# Editing a nanobody against AGAP010889-PA

The target is AGAP010889-PA, from the gambiae species complex.

Target sequence: MNMGVTQYKPYEVVKKPVENKIIYCVNKTPYRNTEYLMTIFDLKDVFFPYISLEVCRRVLNALDINLFIGNSLQYQALQEAGRTNVDKMPMIQVTDVMTYMPQLQYMIRSSNLNQESQANKRARIS

Starting nanobody, numbered sequentially along the chain: QVQLQESGGGLVQAGGSLRLSCAASGNIVRRHSMGWYRQAPGKEREFVAAINRDGDTLYADSVKGRFTISRDNAKNTVYLQMNSLKPEDTAVYYCASGRFTYWGQGTQVTVSS

The predicted pose of the binder on its target:
Amino acid sequence: MNMGVTQYKPYEVVKKPVENKIIYCVNKTPYRNTEYLMTIFDLKDVFFPYISLEVCRRVLNALDINLFIGNSLQYQALQEAGRTNVDKMPMIQVTDVMTYMPQLQYMIRSSNLNQESQANKRARIS
Amino acid sequence: QVQLQESGGGLVQAGGSLRLSCAASGNIVRRHSMGWYRQAPGKEREFVAAINRDGDTLYADSVKGRFTISRDNAKNTVYLQMNSLKPEDTAVYYCASGRFTYWGQGTQVTVSS
């Protein structure tokens, strides 16, 4: 019970420090502030801007990291907080980002997955 | 006790093919994303290929189009079909589960020029 803090909306967005960056997070469970989700777009945009979102999604899948499709109220809260690219964007638990960041970095660094657009780069080279 | 065991490595000429197998215990393949990793002497271990529980795959750029990962949940086994092999593919190949919880002991692949 949150005796000093009350959440009146089922979902709210808060700014949280995640791996030394400020991330917009939405609560996972309605009216509760114990677990938070962030979009995989924000994960990619903040921590791995040089890979595509599809590469980021596939790396997360390869590591068995659970992804969630949120409900409309969670996405509405993110939109009202000014977040873009949120419509049906898969989300990840913030605690999983903190736990598995080293594995994410390893996969991306060791597999040459560190370029944002492989097709565009190849077209310019030829 | 060994929970993942690779097999199928060996010596092959450049341009040749090999198929690696990773046999697992305890329903590891059925319950997890699975991947292949490799380590050449003096280098860091690197990612090769992965497949999740739904069959979605990811490949390192260096092997894309040449290697194919697959899974057989009934046999609790993961495979790596390696075609058009190059000397640069020479390494010990390891099978691992997602989150890197389980690793095999490795199988040597040597590609001669």
């Amino acid at each position: 019970m949150n005796m000093g803090v009350t959440q009146y909306k089922p979902y709210e967005v808060v700014k949280k420090p995640v791996e030394n960056k400020i991330i917009y997070c939405v609560n996972k469970t309605p009216y509760r502030n114990t677990e938070y989700l962030m979009t995989i777009f924000d994960l990619k945009d903040v921590f791995f801007p040089y890979i595509s979102l599809e590469v980021c999604r596939r790396v997360l899948n390869a590591l068995d990291i659970n992804l969630f499709i949120g409900n409309s109220l969670q996405y509405q809260a993110l939109q009202e907080a000014g977040r873009t690219n949120v419509d049906k964007m898969p989300m990840i638990q913030v605690t999983d980002v903190m736990t598995y960041m080293p594995q994410l970095q390893y996969m991306i660094r060791s597999s040459n997955l560190n370029q944002e657009s492989q097709a565009n780069k190849r077209a310019r080279i030829s | 006790q060994v929970q993942l065991q690779e097999s199928g490595g060996g010596l092959v000429q450049a341009g040749g093919s090999l198929r690696l197998s990773c046999a697992a215990s305890g329903n590891i393949v059925r319950r997890h994303s699975m991947g292949w990793y490799r380590q050449a002497p003096g280098k860091e271990r690197e990612f090769v290929a992965a497949i999740n529980r739904d069959g979605d795959t990811l490949y390192a750029d260096s092997v894309k189009g040449r290697f194919t990962i697959s899974r057989d949940n009934a046999k609790n086994t993961v495979y790596l079909q390696m075609n058009s092999l190059k000397p640069e593919d020479t390494a010990v190949y390891y099978c691992a589960s997602g989150r890197f919880t389980y690793w095999g002991q490795g199988t040597q692949v040597t590609v001669s020029s």

Every structure here, and every gain, loss or tie, is computed rather than measured.

## Trial 1: S33D/R99Q

The starting design is our first reference. Its S33, in CDR1, hydrogen-bonds to target N61 and D64, while R99, in CDR3, bonds to the target backbone at L63 and D64.

Predicted binding by S33D/R99Q falls far behind the reference. The model cannot place the variant reliably. Adding a negative charge and removing a positive one beside the target's acidic D64 may be to blame.

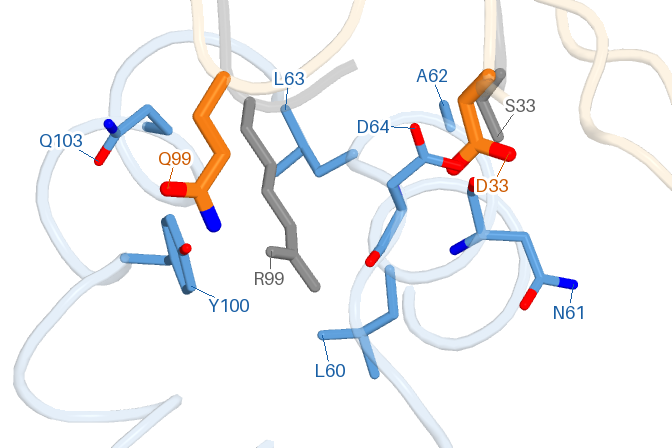
S33D/R99Q on the earlier pose near target N61, D64 and Y100, with old side chains gray, new ones orange and target residues blue. In every panel, a dashed line is a polar contact in that particular model; the text follows the consensus of the predictions, so the two can differ.

## Trial 2: L58T/F100K

L58, in CDR2, rests on target R58 and V59. F100, in CDR3, lies against target L63, Q103, Y106 and M107.

The model suggests that L58T/F100K leaves affinity about where it was, so the reference stays. The binder shifts, T58 meets target M107, and K100 only grazes Q103. Despite its many contacts, the phenylalanine appears dispensable.

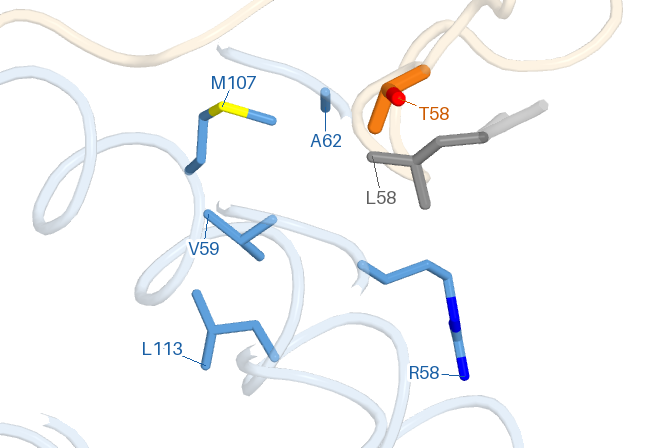
L58T with target R58, V59 and M107.

## Trial 3: S33R/F100L

S33 is again bonded to target N61 and D64, and F100 sits against the largely hydrophobic patch around target M107.

The variant's predicted hold is far looser than the reference's, and no convincing pose emerges. Arginine could complement target D64 in charge, but may be too bulky for serine's spot.

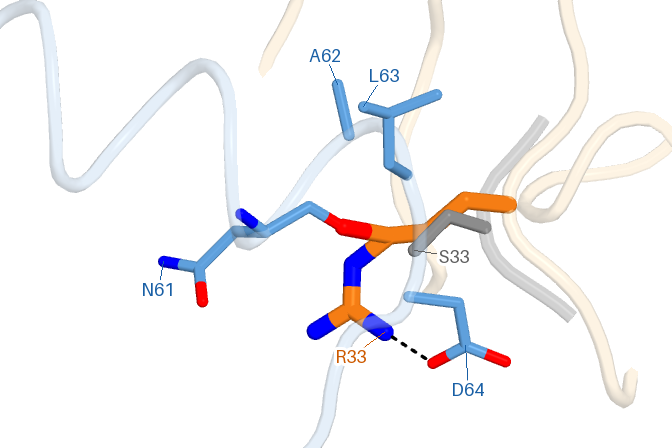
S33R with target N61, A62, L63 and D64.

## Trial 4: A50F/T57W

Both positions are in CDR2. A50 just brushes target A62, and T57 uses its backbone to bond with target R58.

Modelled binding by A50F/T57W trails the reference badly. F50 packs against target R58 and A62, and W57 keeps the backbone bond, but binder H32 loses its bond to target D64 and binder Y37 leaves M107. The two large rings may disturb the neighboring fit.

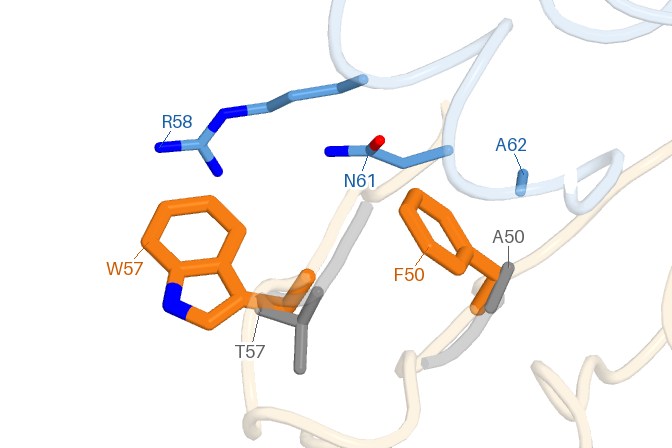
A50F/T57W with target R58, N61 and A62.

## Trial 5: A96T/T101P

Neither A96 nor T101, at opposite ends of CDR3, has a lasting contact with the target.

The model suggests that A96T/T101P raises affinity, and it becomes the reference. T96 only skims target Q103 and P101 makes no stable contact, but the pose moves. Binder Y37 gains a hydrogen bond to target Q103, and binder N52 takes over from S33 in bonding to the N61 backbone. The pair probably acts through loop shape.

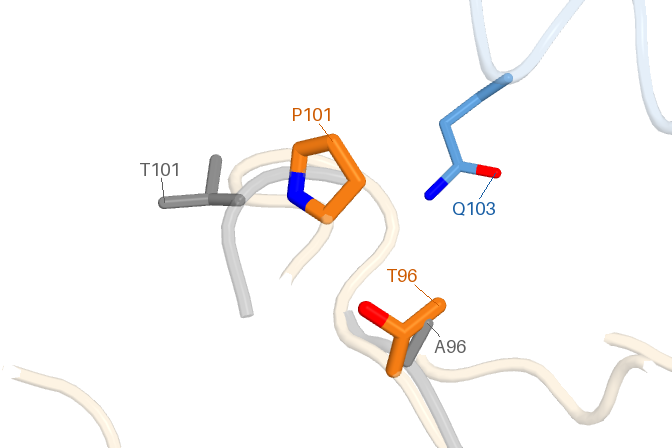
A96T/T101P near target Q103, with the old binder laid onto the new pose.

## Trial 6: Y59F/P101R

Y59, in CDR2, lightly touches target L113, while the new P101 has no regular partner.

Against the reference, the variant's computed grip is looser. Neither new residue engages the target, and the binder shifts, losing the bonds that Y37 and N52 just gained. Giving up proline's rigidity could explain this, though Y59F may contribute.

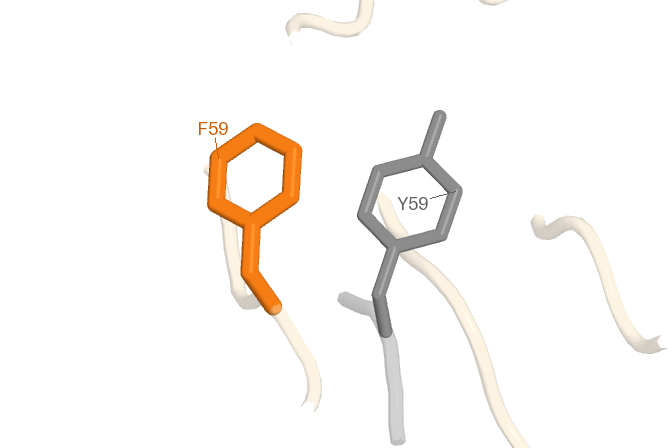
Y59F, with no target residue close enough to be drawn.

## Trial 7: R53G

R53, in CDR2, meets target D64 through packing, a backbone hydrogen bond and a salt bridge.

Predicted binding by R53G trails the reference. Glycine keeps only the backbone bond. This single edit suggests that the arginine side chain helps, through its charge, its packing or both.

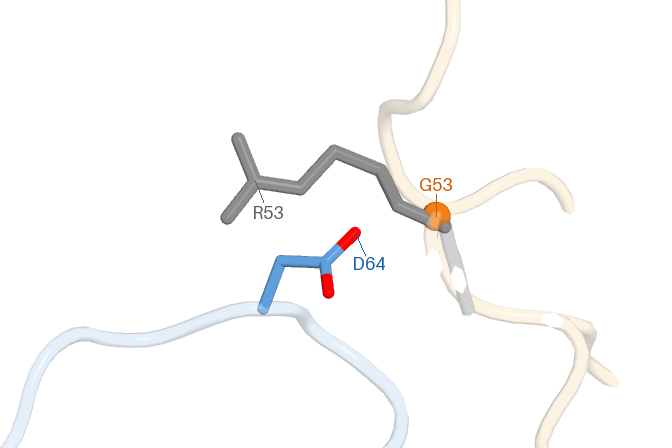
R53G beside target D64.

## Trial 8: L58F/R99T

In the current pose, binder L58 nestles among target R58, V59, A62 and L113, and R99 leans on target Y100.

The model suggests that L58F/R99T leaves affinity far lower, and it finds no dependable pose. Phenylalanine may crowd leucine's site, or threonine may lack arginine's reach.

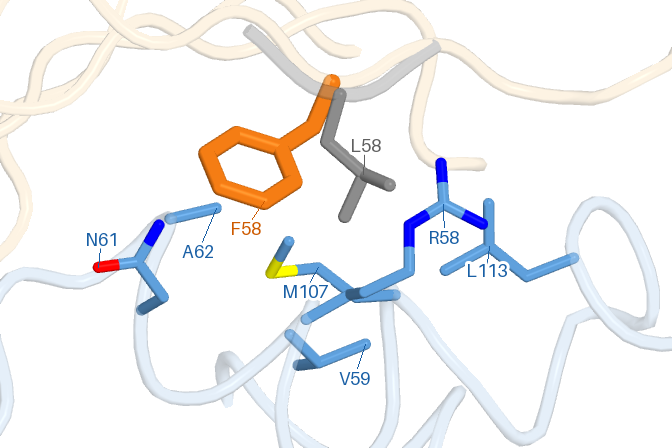
L58F on the earlier pose, among target R58, V59, A62 and L113.

## Trial 9: R99F/P101G

Both edits fall in CDR3, where R99 rests against target Y100 and P101 has no persistent contact.

The variant's expected hold is much looser than the reference's, with no trustworthy pose to inspect. Losing a charge while trading rigid proline for flexible glycine may leave the loop poorly organized.

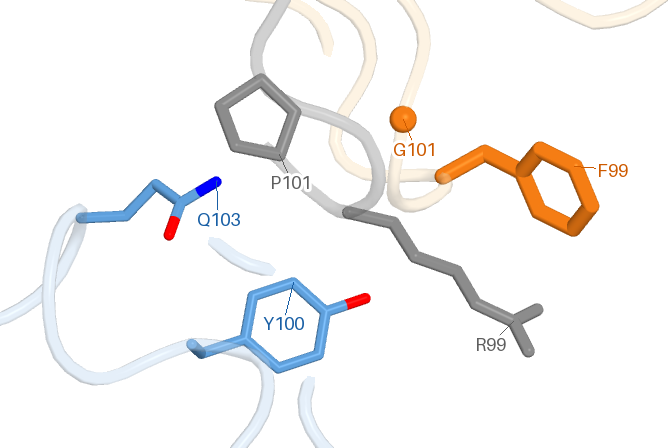
R99F/P101G near target Y100 and Q103.

## Trial 10: F100P

Binder F100 no longer has a consistent target contact in the reference.

Modelled binding by F100P surpasses the reference, so this edit is carried forward. P100 only brushes target T99 and Y100, but binder G98 gains a backbone bond to target Y100, and framework F47 settles onto target Y106. The gain comes despite losing the Y37 hydrogen bond and R53 salt bridge. Consecutive prolines plausibly hold CDR3 in a useful shape.

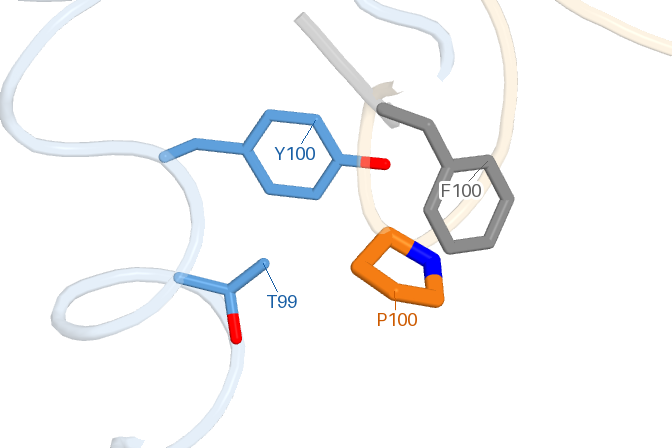
F100P beside target T99 and Y100.

## Trial 11: S33T/P100I

S33 now bonds to target A62 and D64 and packs against L63. P100 sits at the edge of target T99 and Y100.

The model suggests that S33T/P100I lowers affinity sharply. T33 keeps most of serine's contacts, but I100 finds no partner. Binder R99 loses a salt bridge to target D96, and P101 leaves target Y100. This points toward a disturbed CDR3, without clearing S33T.

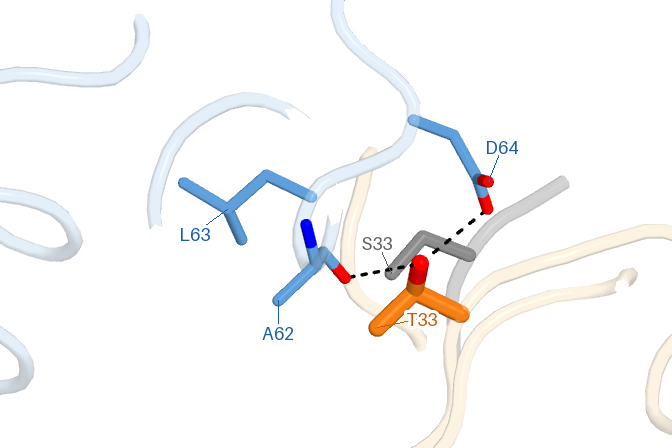
S33T with target A62, L63 and D64.

## Trial 12: R99F

Binder R99 packs against target Y100 and forms the salt bridge with target D96.

Judged against the reference, the variant's predicted hold is looser. F99 still meets target Y100 but cannot pair with D96, and two framework contacts with target S110 disappear. Packing alone seems a poor substitute for packing plus charge.

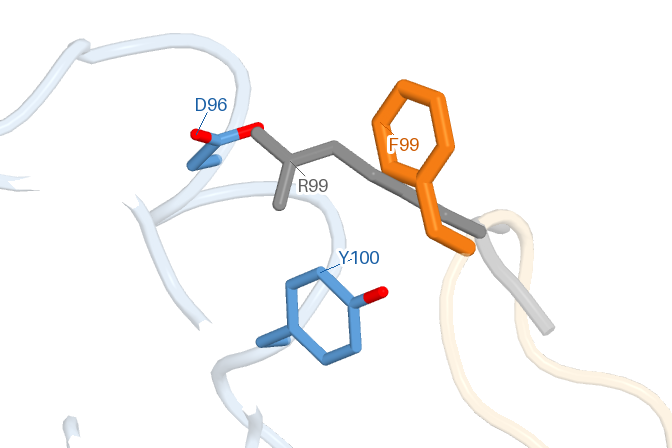
R99F near target D96 and Y100, with the old binder laid onto the new pose.

## Trial 13: D56H/G98L

D56, in CDR2, hydrogen-bonds to target N61. G98, in CDR3, bonds through its backbone to target Y100.

Computed binding by D56H/G98L falls well short of the reference. H56 keeps its bond, while L98 trades its own for packing on target L63 and M107. The pose shifts, bringing binder K64 close to the like-charged target R58. A side chain at 98 may push the binder out of position, although the edits are not separated.

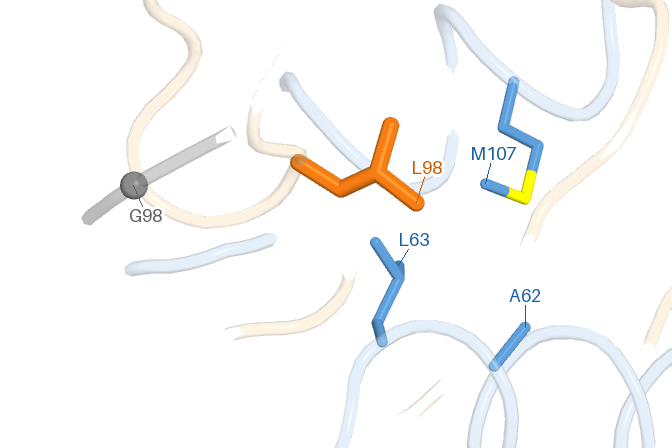
G98L near target A62, L63 and M107, with the old binder laid onto the new pose.

## Trial 14: N52Y/L58I

Within CDR2, N52 bonds to both the backbone and side chain of target N61, and L58 packs against target V59 and A62.

The model suggests that N52Y/L58I leaves affinity much lower. Y52 bonds to the target's R58 backbone instead, I58 turns to M107 and L113, and binder S33 loses its packing. New salt bridges elsewhere do not compensate. Tyrosine may be too large to reproduce asparagine's close polar fit.

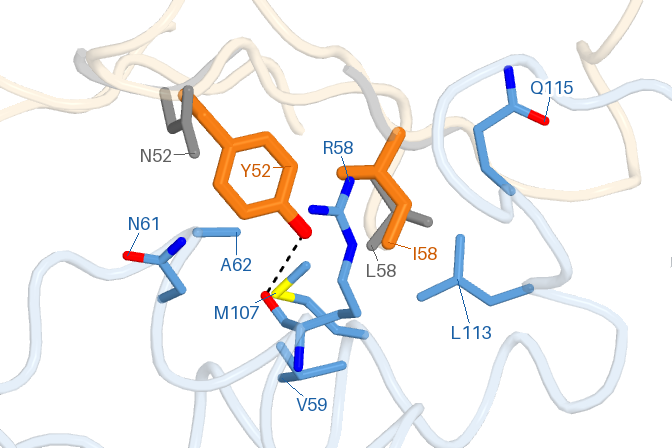
N52Y/L58I near target R58, N61, A62 and M107, with the old binder laid onto the new pose.

## Trial 15: H32N

H32, in CDR1, makes only glancing contact with target D64.

The variant's modelled hold is neither firmer nor looser, and the reference stays. N32 is just as marginal a neighbor of target D64, which fits the lack of change.

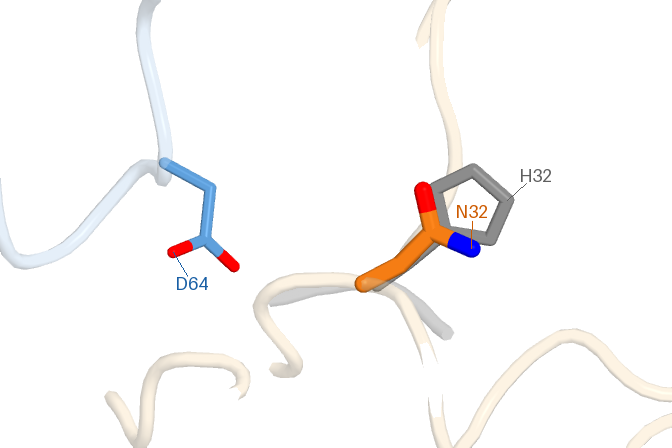
H32N beside target D64.

## Trial 16: R31I/H32N

The same edit at H32, on the fringe of target D64, is joined by one at R31, which has no steady partner.

Predicted binding by R31I/H32N surpasses the reference, and both edits are kept. I31 stays off the target, but N32 now packs against target D64 and hydrogen-bonds to Y100, while binder R99 gains a bond to target Q93. Since H32N alone was neutral, R31I appears to matter, perhaps by repositioning CDR1. Whether it would help without H32N is untested.

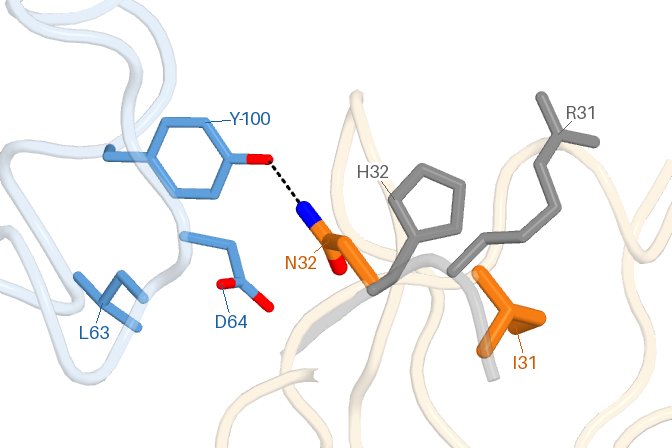
R31I/H32N near target L63, D64 and Y100, with the old binder laid onto the new pose.

## What the target wants

The best design overall carries R31I/H32N/A96T/F100P/T101P. It is predicted to bind far better than the start, with a confidently modelled interface.

Final sequence: QVQLQESGGGLVQAGGSLRLSCAASGNIVRINSMGWYRQAPGKEREFVAAINRDGDTLYADSVKGRFTISRDNAKNTVYLQMNSLKPEDTAVYYCTSGRPPYWGQGTQVTVSS

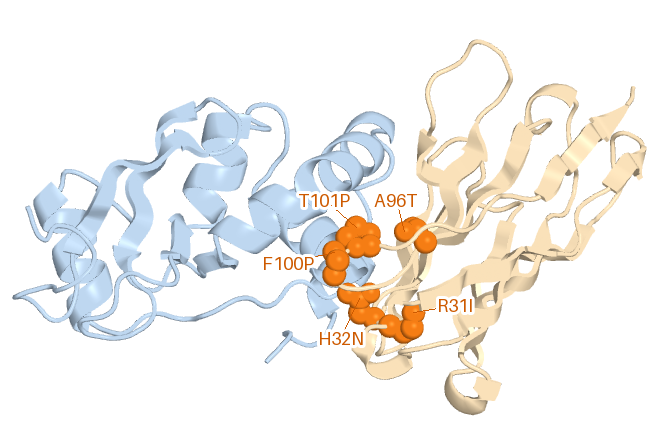
The final complex, with the target pale blue, the binder pale orange and the changed side chains as orange spheres.

Along target N61 to D64, the predictions favor compact polar side chains at binder N32, S33, N52 and D56, with arginine at 53 against target D64. Binder L58 covers target V59 and A62, while framework Y37, R45 and F47 pack around target Y106.

In CDR3, they favor glycine at 98 bonding to target Y100, arginine at 99 reaching target D96 and Q93, and prolines at 100 and 101. T96 and I31 seem to contribute indirectly, if at all, and each arrived with a partner edit.

The predictions argue against removing R53 or R99, the clearest warnings because both were tested alone. Paired edits also caution against replacing S33 or either proline, and against adding bulk at binder positions 50, 52, 57 or 98.